Engineer: The target is an ankyrin repeat domain-containing protein from Actinoplanes.

Target sequence: MGDAYLAHHAVEMGDLESLREEIANGADIEAVLGNISLLQHALDVEISGIHGGHGMHVDLTALVLAAGADPFRKTGWNEISAVEMAEEGGHWLAVALFRAWGHRDS

Starting nanobody, numbered sequentially along the chain: QVQLVESGGSLVQPGGSLRLSCAASGRTESIYGMGWFRQAPGKEREFVAAIRRSGIFTNYADSAKGRFTLSRDNTKNTVYLQMNSLKPDDTAVYYCAAREFGPSGEIFDFKNYWGQGTQVTVSS

Folding the sequences together gives this model.
Amino acid sequence: MGDAYLAHHAVEMGDLESLREEIANGADIEAVLGNISLLQHALDVEISGIHGGHGMHVDLTALVLAAGADPFRKTGWNEISAVEMAEEGGHWLAVALFRAWGHRDS
Amino acid sequence: QVQLVESGGSLVQPGGSLRLSCAASGRTESIYGMGWFRQAPGKEREFVAAIRRSGIFTNYADSAKGRFTLSRDNTKNTVYLQMNSLKPDDTAVYYCAAREFGPSGEIFDFKNYWGQGTQVTVSS
């Protein structure tokens, strides 16, 4: 059974296989835990890595987005969207991904 | 283990400013958030502000909004609380706190680690 808590834990640990499993088992993708959404959590981890000198990676964000997370939803501590967060954090690869995602409706 | 060390507490006049610092050391890899609480004489400890590891997510108590700014230096595992327009009601011991991402029952617990506190006194 998918578990929003375990999905957030997998994101914090960078564990793509566990994240994929919890998503496949029906974890609530939009659940807010610790005052952040799963998509915001992925960005928080990836942006921290960029600023800490660990490179730019988008795999957590991509998986959560593909699972149906809404990058425009404002929630969490700052009521900021994932798009705004990626822009503010300098995560230009995530910004490019979100732009491509948004264009699929045009 | 994680240790939190506060500094910067002082006596200031109303309208003044202070900058508090909290440096984290030890096993900081599991710390996903840091923040400040305060306790005035005869009152319960109350939330002031918190910031997550990217530095983007910040949350402020209503009493702090517009006057206090929390920031984070990830290269030093240090958070700063810039307090402006200080009032006598801001007089308190300010405690740094950190949140550890851990087992299921602890993901939302604010009580993982606490500093010793630093005294802020605002009086004429």

Analyst: All structures here are computed, and all effects on binding are predictions from scoring those structures, not measurements.

Engineer: What does R52Y/R53Y/S54K/F57A do to the starting nanobody?

Analyst: Computed binding goes down. In the parent, binder Arg52 forms salt bridges with target Glu12 and Asp44, and binder Arg53 also pairs with Glu12. Binder Ser54 hydrogen-bonds to Asp44, while binder Phe57 lies against a patch including target Ile36, Trp77 and Met85. The variant cannot be placed reliably, but losing both charge pairing and hydrophobic cover is a plausible cost.

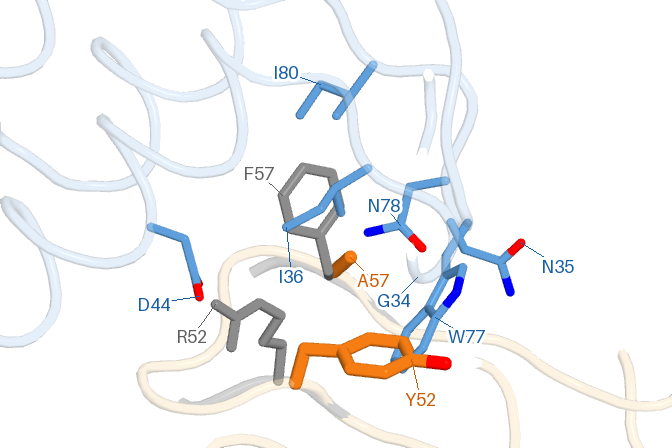
F57A and R52Y overlaid on the parent's pose near target Ile36, Asp44 and Trp77, with old side chains gray, new ones orange and target residues blue. Here and below, any dashes link polar atoms that lie close in one sampled model; the discussion ignores those that don't recur across predictions.

Engineer: How does Y32F/S54M/F57G/S104F fare?

Analyst: It is predicted to bind more weakly, and its position is uncertain. Binder Tyr32 and Ser104 only graze the target in the parent. The likelier losses are the binder's Ser54 hydroxyl, which bonds to target Asp44, and its Phe57 ring, for which glycine offers no substitute.

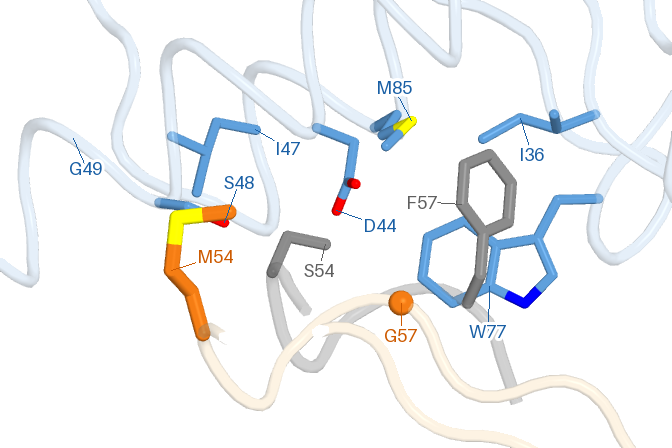
F57G and S54M near target Ile36, Asp44, Ile47 and Trp77.

Engineer: And A50I/R53L?

Analyst: This variant is inferior by the score. Leucine cannot reproduce the salt bridge from binder Arg53 to target Glu12, and isoleucine may crowd target Trp77, which already touches binder Ala50. There is no dependable structure to check either idea.

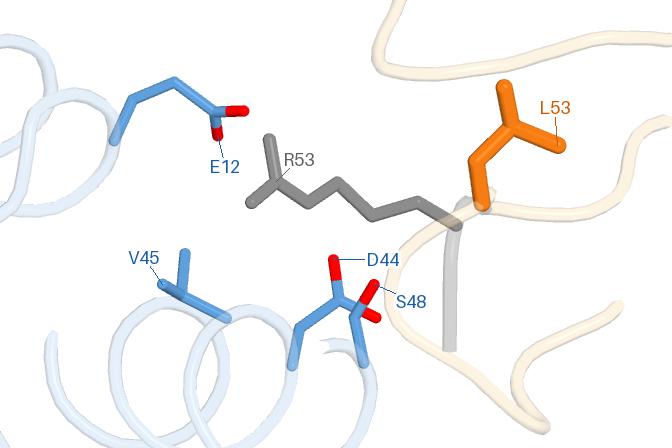
R53L overlaid on the parent's pose, near target Glu12 and Asp44.

Engineer: What about R52Q/S54I/F57M/F108W?

Analyst: Computed binding falls. Glutamine lacks the charge that pairs binder Arg52 with two target acids, and isoleucine lacks the hydroxyl of binder Ser54. The binder side chains facing the hydrophobic patch and target Gly34 change too, and with the new contacts unresolved, no single edit can be blamed.

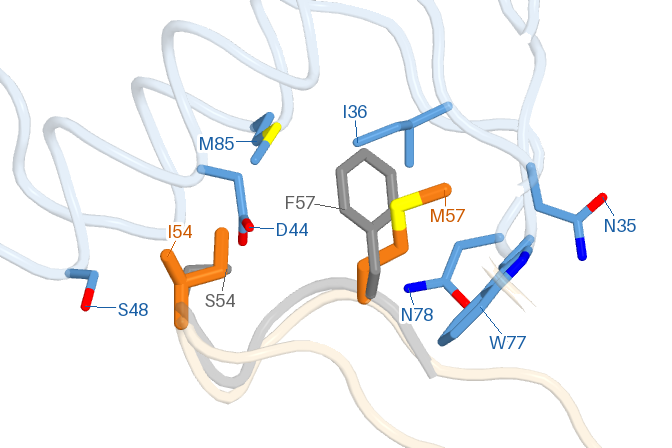
F57M and S54I overlaid on the parent's pose, near target Ile36, Asp44 and Trp77.

Engineer: What happens with G102N/F108M in CDR3?

Analyst: Weaker binding is predicted. In the parent, the backbone of binder Gly102 hydrogen-bonds to target Tyr5, and binder Phe108 rests against target Gly34. The edits may disturb this loop, but the modelled complex is too uncertain to show how.

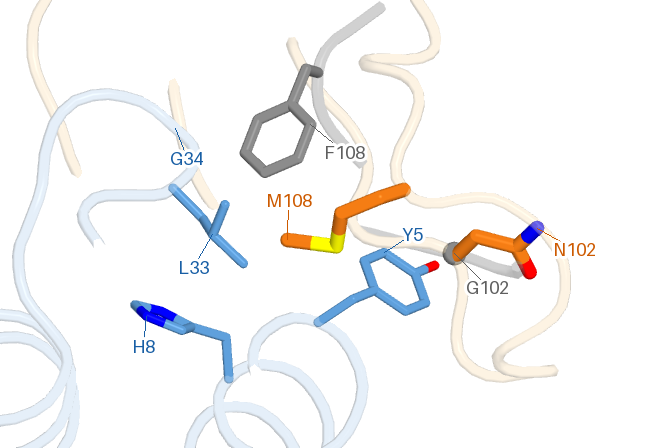
F108M and G102N overlaid on the parent's pose, near target Tyr5 and Gly34.

Engineer: And R53V/F108Y?

Analyst: Computed binding goes down, so the starting design remains the parent. Valine cannot form the salt bridge to target Glu12, while tyrosine adds a hydroxyl to the ring beside target Gly34. The lost charge is a reasonable suspect, though no trustworthy placement supports it.

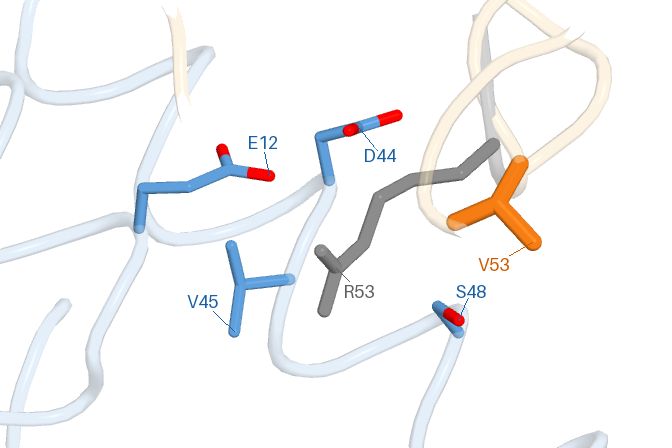
R53V near target Glu12, Asp44, Val45 and Ser48.

Engineer: What does F57L/G102S/P103M do?

Analyst: It is predicted to bind more tightly and becomes the parent. Binder Leu57 keeps the ring's contacts with target Ile36, Trp77 and Met85, and also touches Asp44. Binder Ser102 loses the backbone bond to target Tyr5, but binder Met103 reaches target His9, where proline only brushed Tyr5. The longer, flexible methionine may supply useful packing, although the edits' effects cannot be separated.

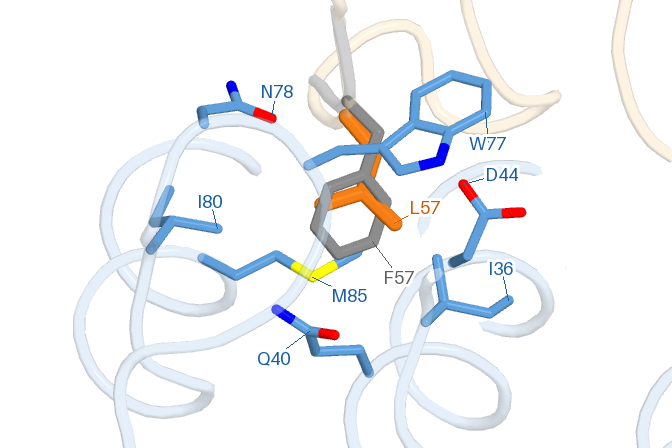
F57L among target Ile36, Asp44, Trp77 and Met85.

Engineer: How does F101Y/F108R compare with that parent?

Analyst: Computed binding is about unchanged, and the edits are not kept. Binder Tyr101 retains contact with target His9 and Glu12 and adds Met13. Binder Arg108 forms a salt bridge with target Asp3 and a backbone hydrogen bond to Tyr5, whereas this parent's Phe108 has no stable partner. Binder Arg53 loses target Val45. Polar groups give up water to make contacts, which may offset the gains.

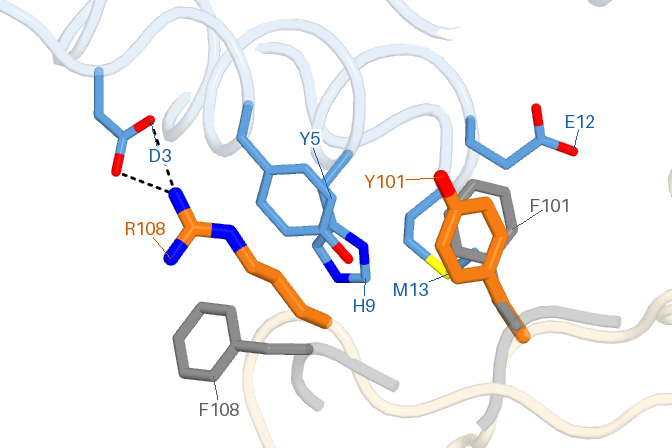
F101Y and F108R near target Asp3, Tyr5, His9 and Glu12, with the parent overlaid on the variant's pose.

Engineer: What about A50S/L57V/N59S/I107Y?

Analyst: It is far inferior by the score and has no reliable placement. The parent's Ala50, Leu57 and Asn59 all touch target Trp77, while its Ile107 only skims target Tyr5. Making three neighbors of the tryptophan shorter or more polar probably weakens the packing around it.

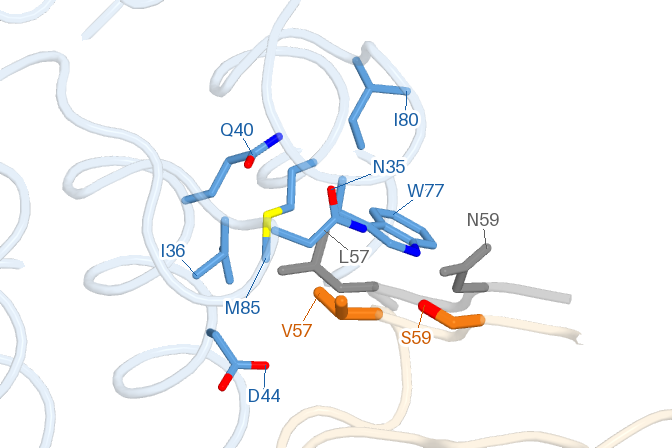
L57V and N59S near target Ile36, Trp77 and Met85.

Engineer: And R52H/R53S/I107L?

Analyst: It is predicted to bind more weakly. Binder His52 touches target Ile36 and Trp77 but loses arginine's salt bridges, and binder Ser53 no longer reaches target Glu12. Binder position 107 contributes little contact either way. Leaving target Glu12 and Asp44 without either arginine probably outweighs a new contact between binder Tyr32 and target His41.

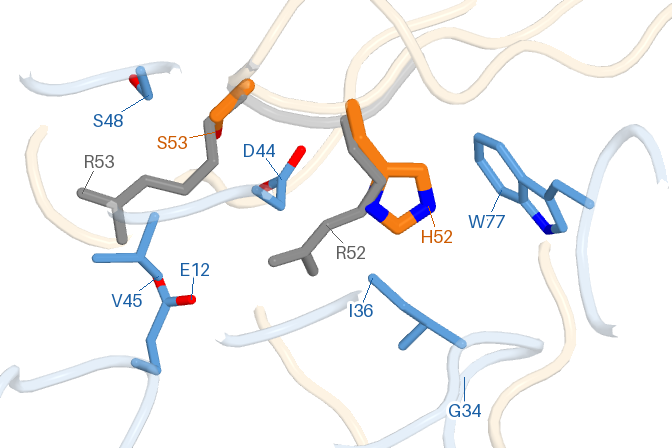
R52H and R53S near target Glu12, Ile36, Asp44 and Trp77.

Engineer: What comes of R53W/L57I/D109I?

Analyst: Computed binding drops sharply, and the new contacts cannot be assigned. Tryptophan removes the charge that pairs with target Glu12. Isoleucine branches closer to the backbone than leucine and may fit less well between target Ile36, Trp77 and Met85. Binder Asp109 has no consistent target contact to lose.

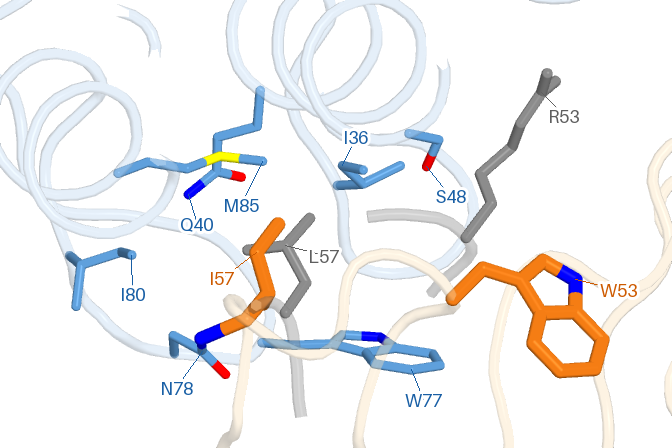
L57I and R53W near target Ile36, Ser48, Trp77 and Met85.

Engineer: How about Y32F/G33A/R52I/G105F?

Analyst: This variant is superior by the score, and all four edits carry forward. Where the glycines had no stable contacts, binder Ala33 meets target Trp77 and binder Phe105 meets target Tyr5 and Leu33. Binder Phe32 touches target Glu12 more lightly than tyrosine does.

Binder Ile52 gives up arginine's salt bridges but stays against target Asp44 and Trp77, while binder Arg53 now pairs with both Glu12 and Asp44. One arginine seems able to serve both acids, freeing its neighbor for nonpolar packing.

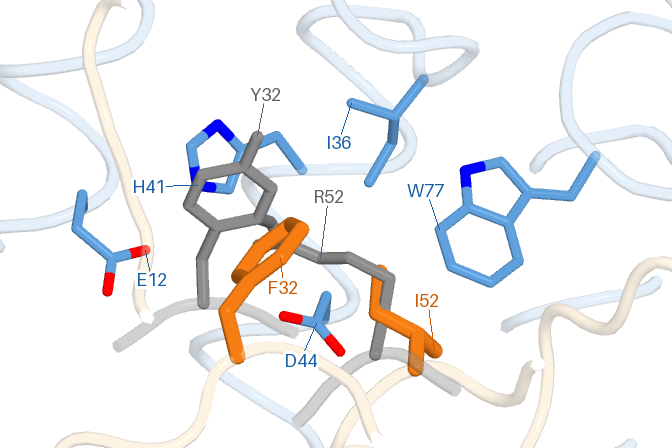
R52I and Y32F near target Glu12, His41, Asp44 and Trp77.

Engineer: What does S54P/I56P do to that parent?

Analyst: It is predicted to bind much more weakly. The parent's Ser54 and Ile56 make backbone hydrogen bonds to target Asp44 and Asn78, respectively. Proline has no backbone NH to donate and restricts the chain's shape, so the pair may distort CDR2, though no convincing complex emerges to confirm this.

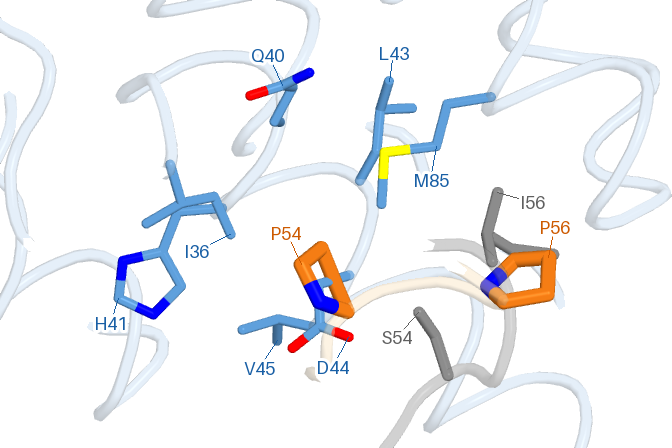
S54P and I56P overlaid on the parent's pose, near target Gln40, Asp44 and Met85.

Engineer: And I56V/S104D?

Analyst: Computed binding goes up, making this the parent. Binder Val56 still touches target Met85 and Glu88, but loses Gly89 and the backbone bond to Asn78. Binder position 104 has no lasting target contact as either serine or aspartate. The contacts do not explain the gain.

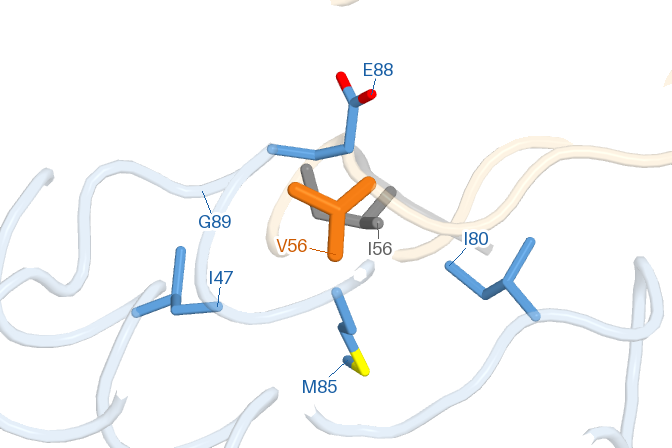
I56V near target Met85, Glu88 and Gly89.

Engineer: What happens with R99V/N112D?

Analyst: It is about level by the score, so the parent stays. Neither binder position engages the target consistently, before or after. Binder Phe101 picks up a contact with target His8, without evident benefit.

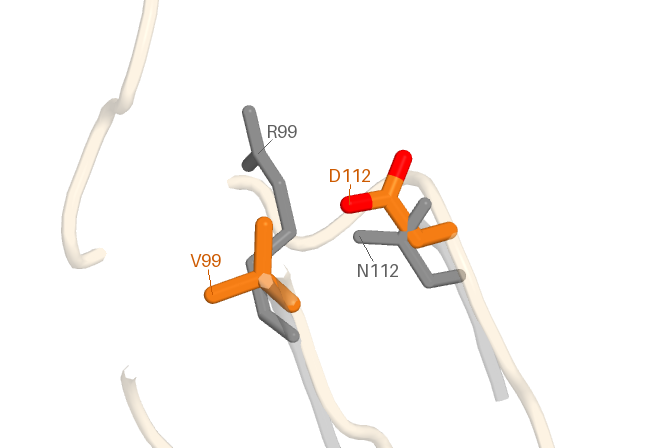
R99V and N112D, with no target residue close enough to be drawn.

Engineer: How does R53D/S54G/N59K/F101R fare?

Analyst: Computed binding goes down steeply. Binder Asp53 hydrogen-bonds to target Ser48 but loses both salt bridges, and its charge probably repels target Glu12 and Asp44. Binder Gly54 keeps only the backbone bond to Asp44, and binder Lys59 rests against target Trp77 without asparagine's hydrogen bond. A new salt bridge from binder Arg101 to target Glu12 apparently cannot compensate.

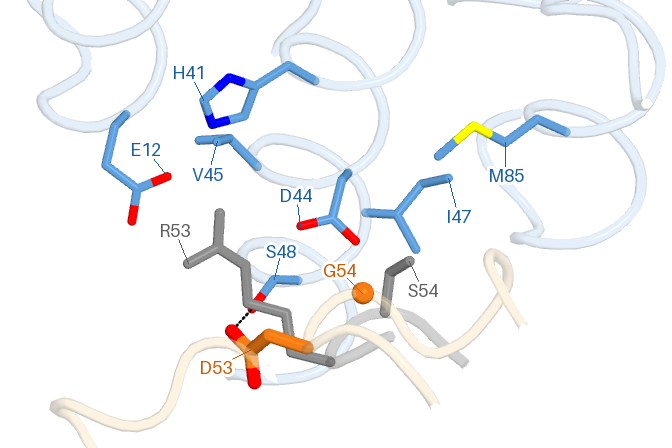
S54G and R53D near target Glu12, Asp44, Ile47 and Ser48.

Engineer: What about F32V/I52Y/R53W?

Analyst: Much weaker binding is predicted, with the arrangement uncertain. Replacing binder Arg53 removes the positive partner of target Glu12 and Asp44, and tyrosine may be too bulky where binder Ile52 meets target Asp44 and Trp77. The parent's Phe32 makes only glancing contacts, so its role is less clear.

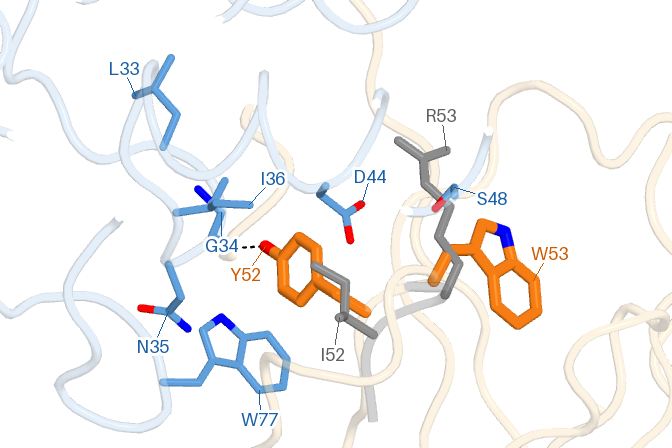
I52Y and R53W near target Ile36, Asp44, Ser48 and Trp77.

Engineer: And A33P/R53K/F105I?

Analyst: It is far inferior by the score. Binder Lys53 keeps the salt bridge to target Glu12 but not to Asp44, suggesting that arginine's broad charged group spans the acids better. Binder Pro33 scarcely reaches target Trp77, and binder Ile105 loses the contacts with target Gly34 and Trp77 that phenylalanine makes in this parent. Any of these losses could contribute.

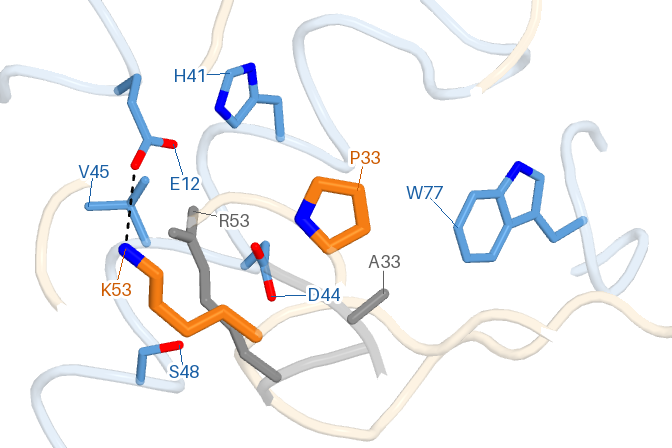
R53K and A33P near target Glu12, Asp44 and Trp77.

Engineer: What does S54A/F101Y do?

Analyst: Computed binding stays about the same, and the parent is retained. Binder Ala54 loses the side-chain hydrogen bond to target Asp44 but keeps the backbone bond and its contacts with Asp44 and Ile47. Binder Tyr101 stays against target Glu12 and trades contact with His41 for a hydrogen bond to His9. Either the serine hydroxyl matters little, or the edits offset each other.

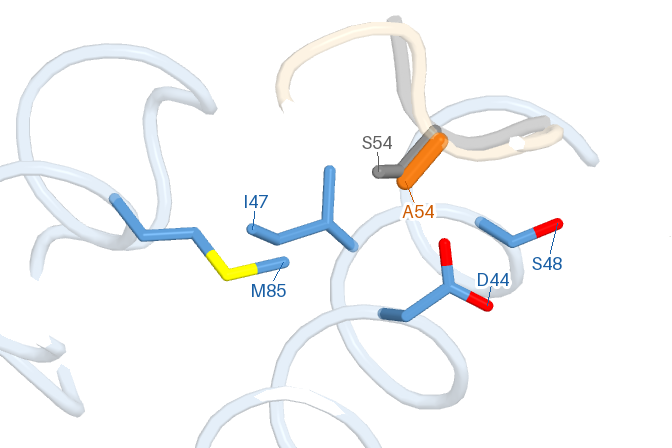
S54A near target Asp44, Ile47 and Ser48.

Engineer: Which design is best overall?

Analyst: The one combining F57L/G102S/P103M, Y32F/G33A/R52I/G105F and I56V/S104D. It is predicted to bind far more tightly than the start, and its interface is modelled with confidence.

Final sequence: QVQLVESGGSLVQPGGSLRLSCAASGRTESIFAMGWFRQAPGKEREFVAAIIRSGVLTNYADSAKGRFTLSRDNTKNTVYLQMNSLKPDDTAVYYCAAREFSMDFEIFDFKNYWGQGTQVTVSS

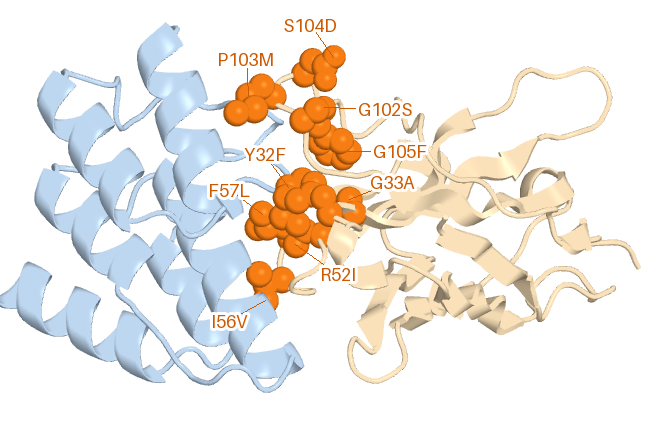
The whole final complex, with the target pale blue, the binder pale orange and side chains that differ from the start as orange spheres.

Engineer: What does this target want from a binder?

Analyst: The predictions favor an arginine at binder position 53 that spans target Glu12 and Asp44. Every variant replacing it is inferior by the score, even with lysine, although edits always come in groups, so each positional preference is an inference. Beside it, they favor serine or alanine at binder position 54, with the backbone free to hydrogen-bond to Asp44.

They also favor nonpolar cover around target Trp77, supplied by binder Ala33, Ala50, Ile52, Leu57, Phe105 and Ile107, while binder Asn59 bonds to the tryptophan's backbone. Binder Leu57 and Val56 extend that cover to target Met85. In CDR3, an aromatic ring at 101 lies against target Glu12, and binder Met103 reaches target Tyr5, His8, His9 and Leu33.

The predictions argue against leaving the two acids without an arginine, putting bulky residues at binder position 54, introducing prolines into that stretch of CDR2, or using tiny or beta-branched side chains at 57. Extra contacts alone are a poor guide, since a new salt bridge can leave computed binding where it was.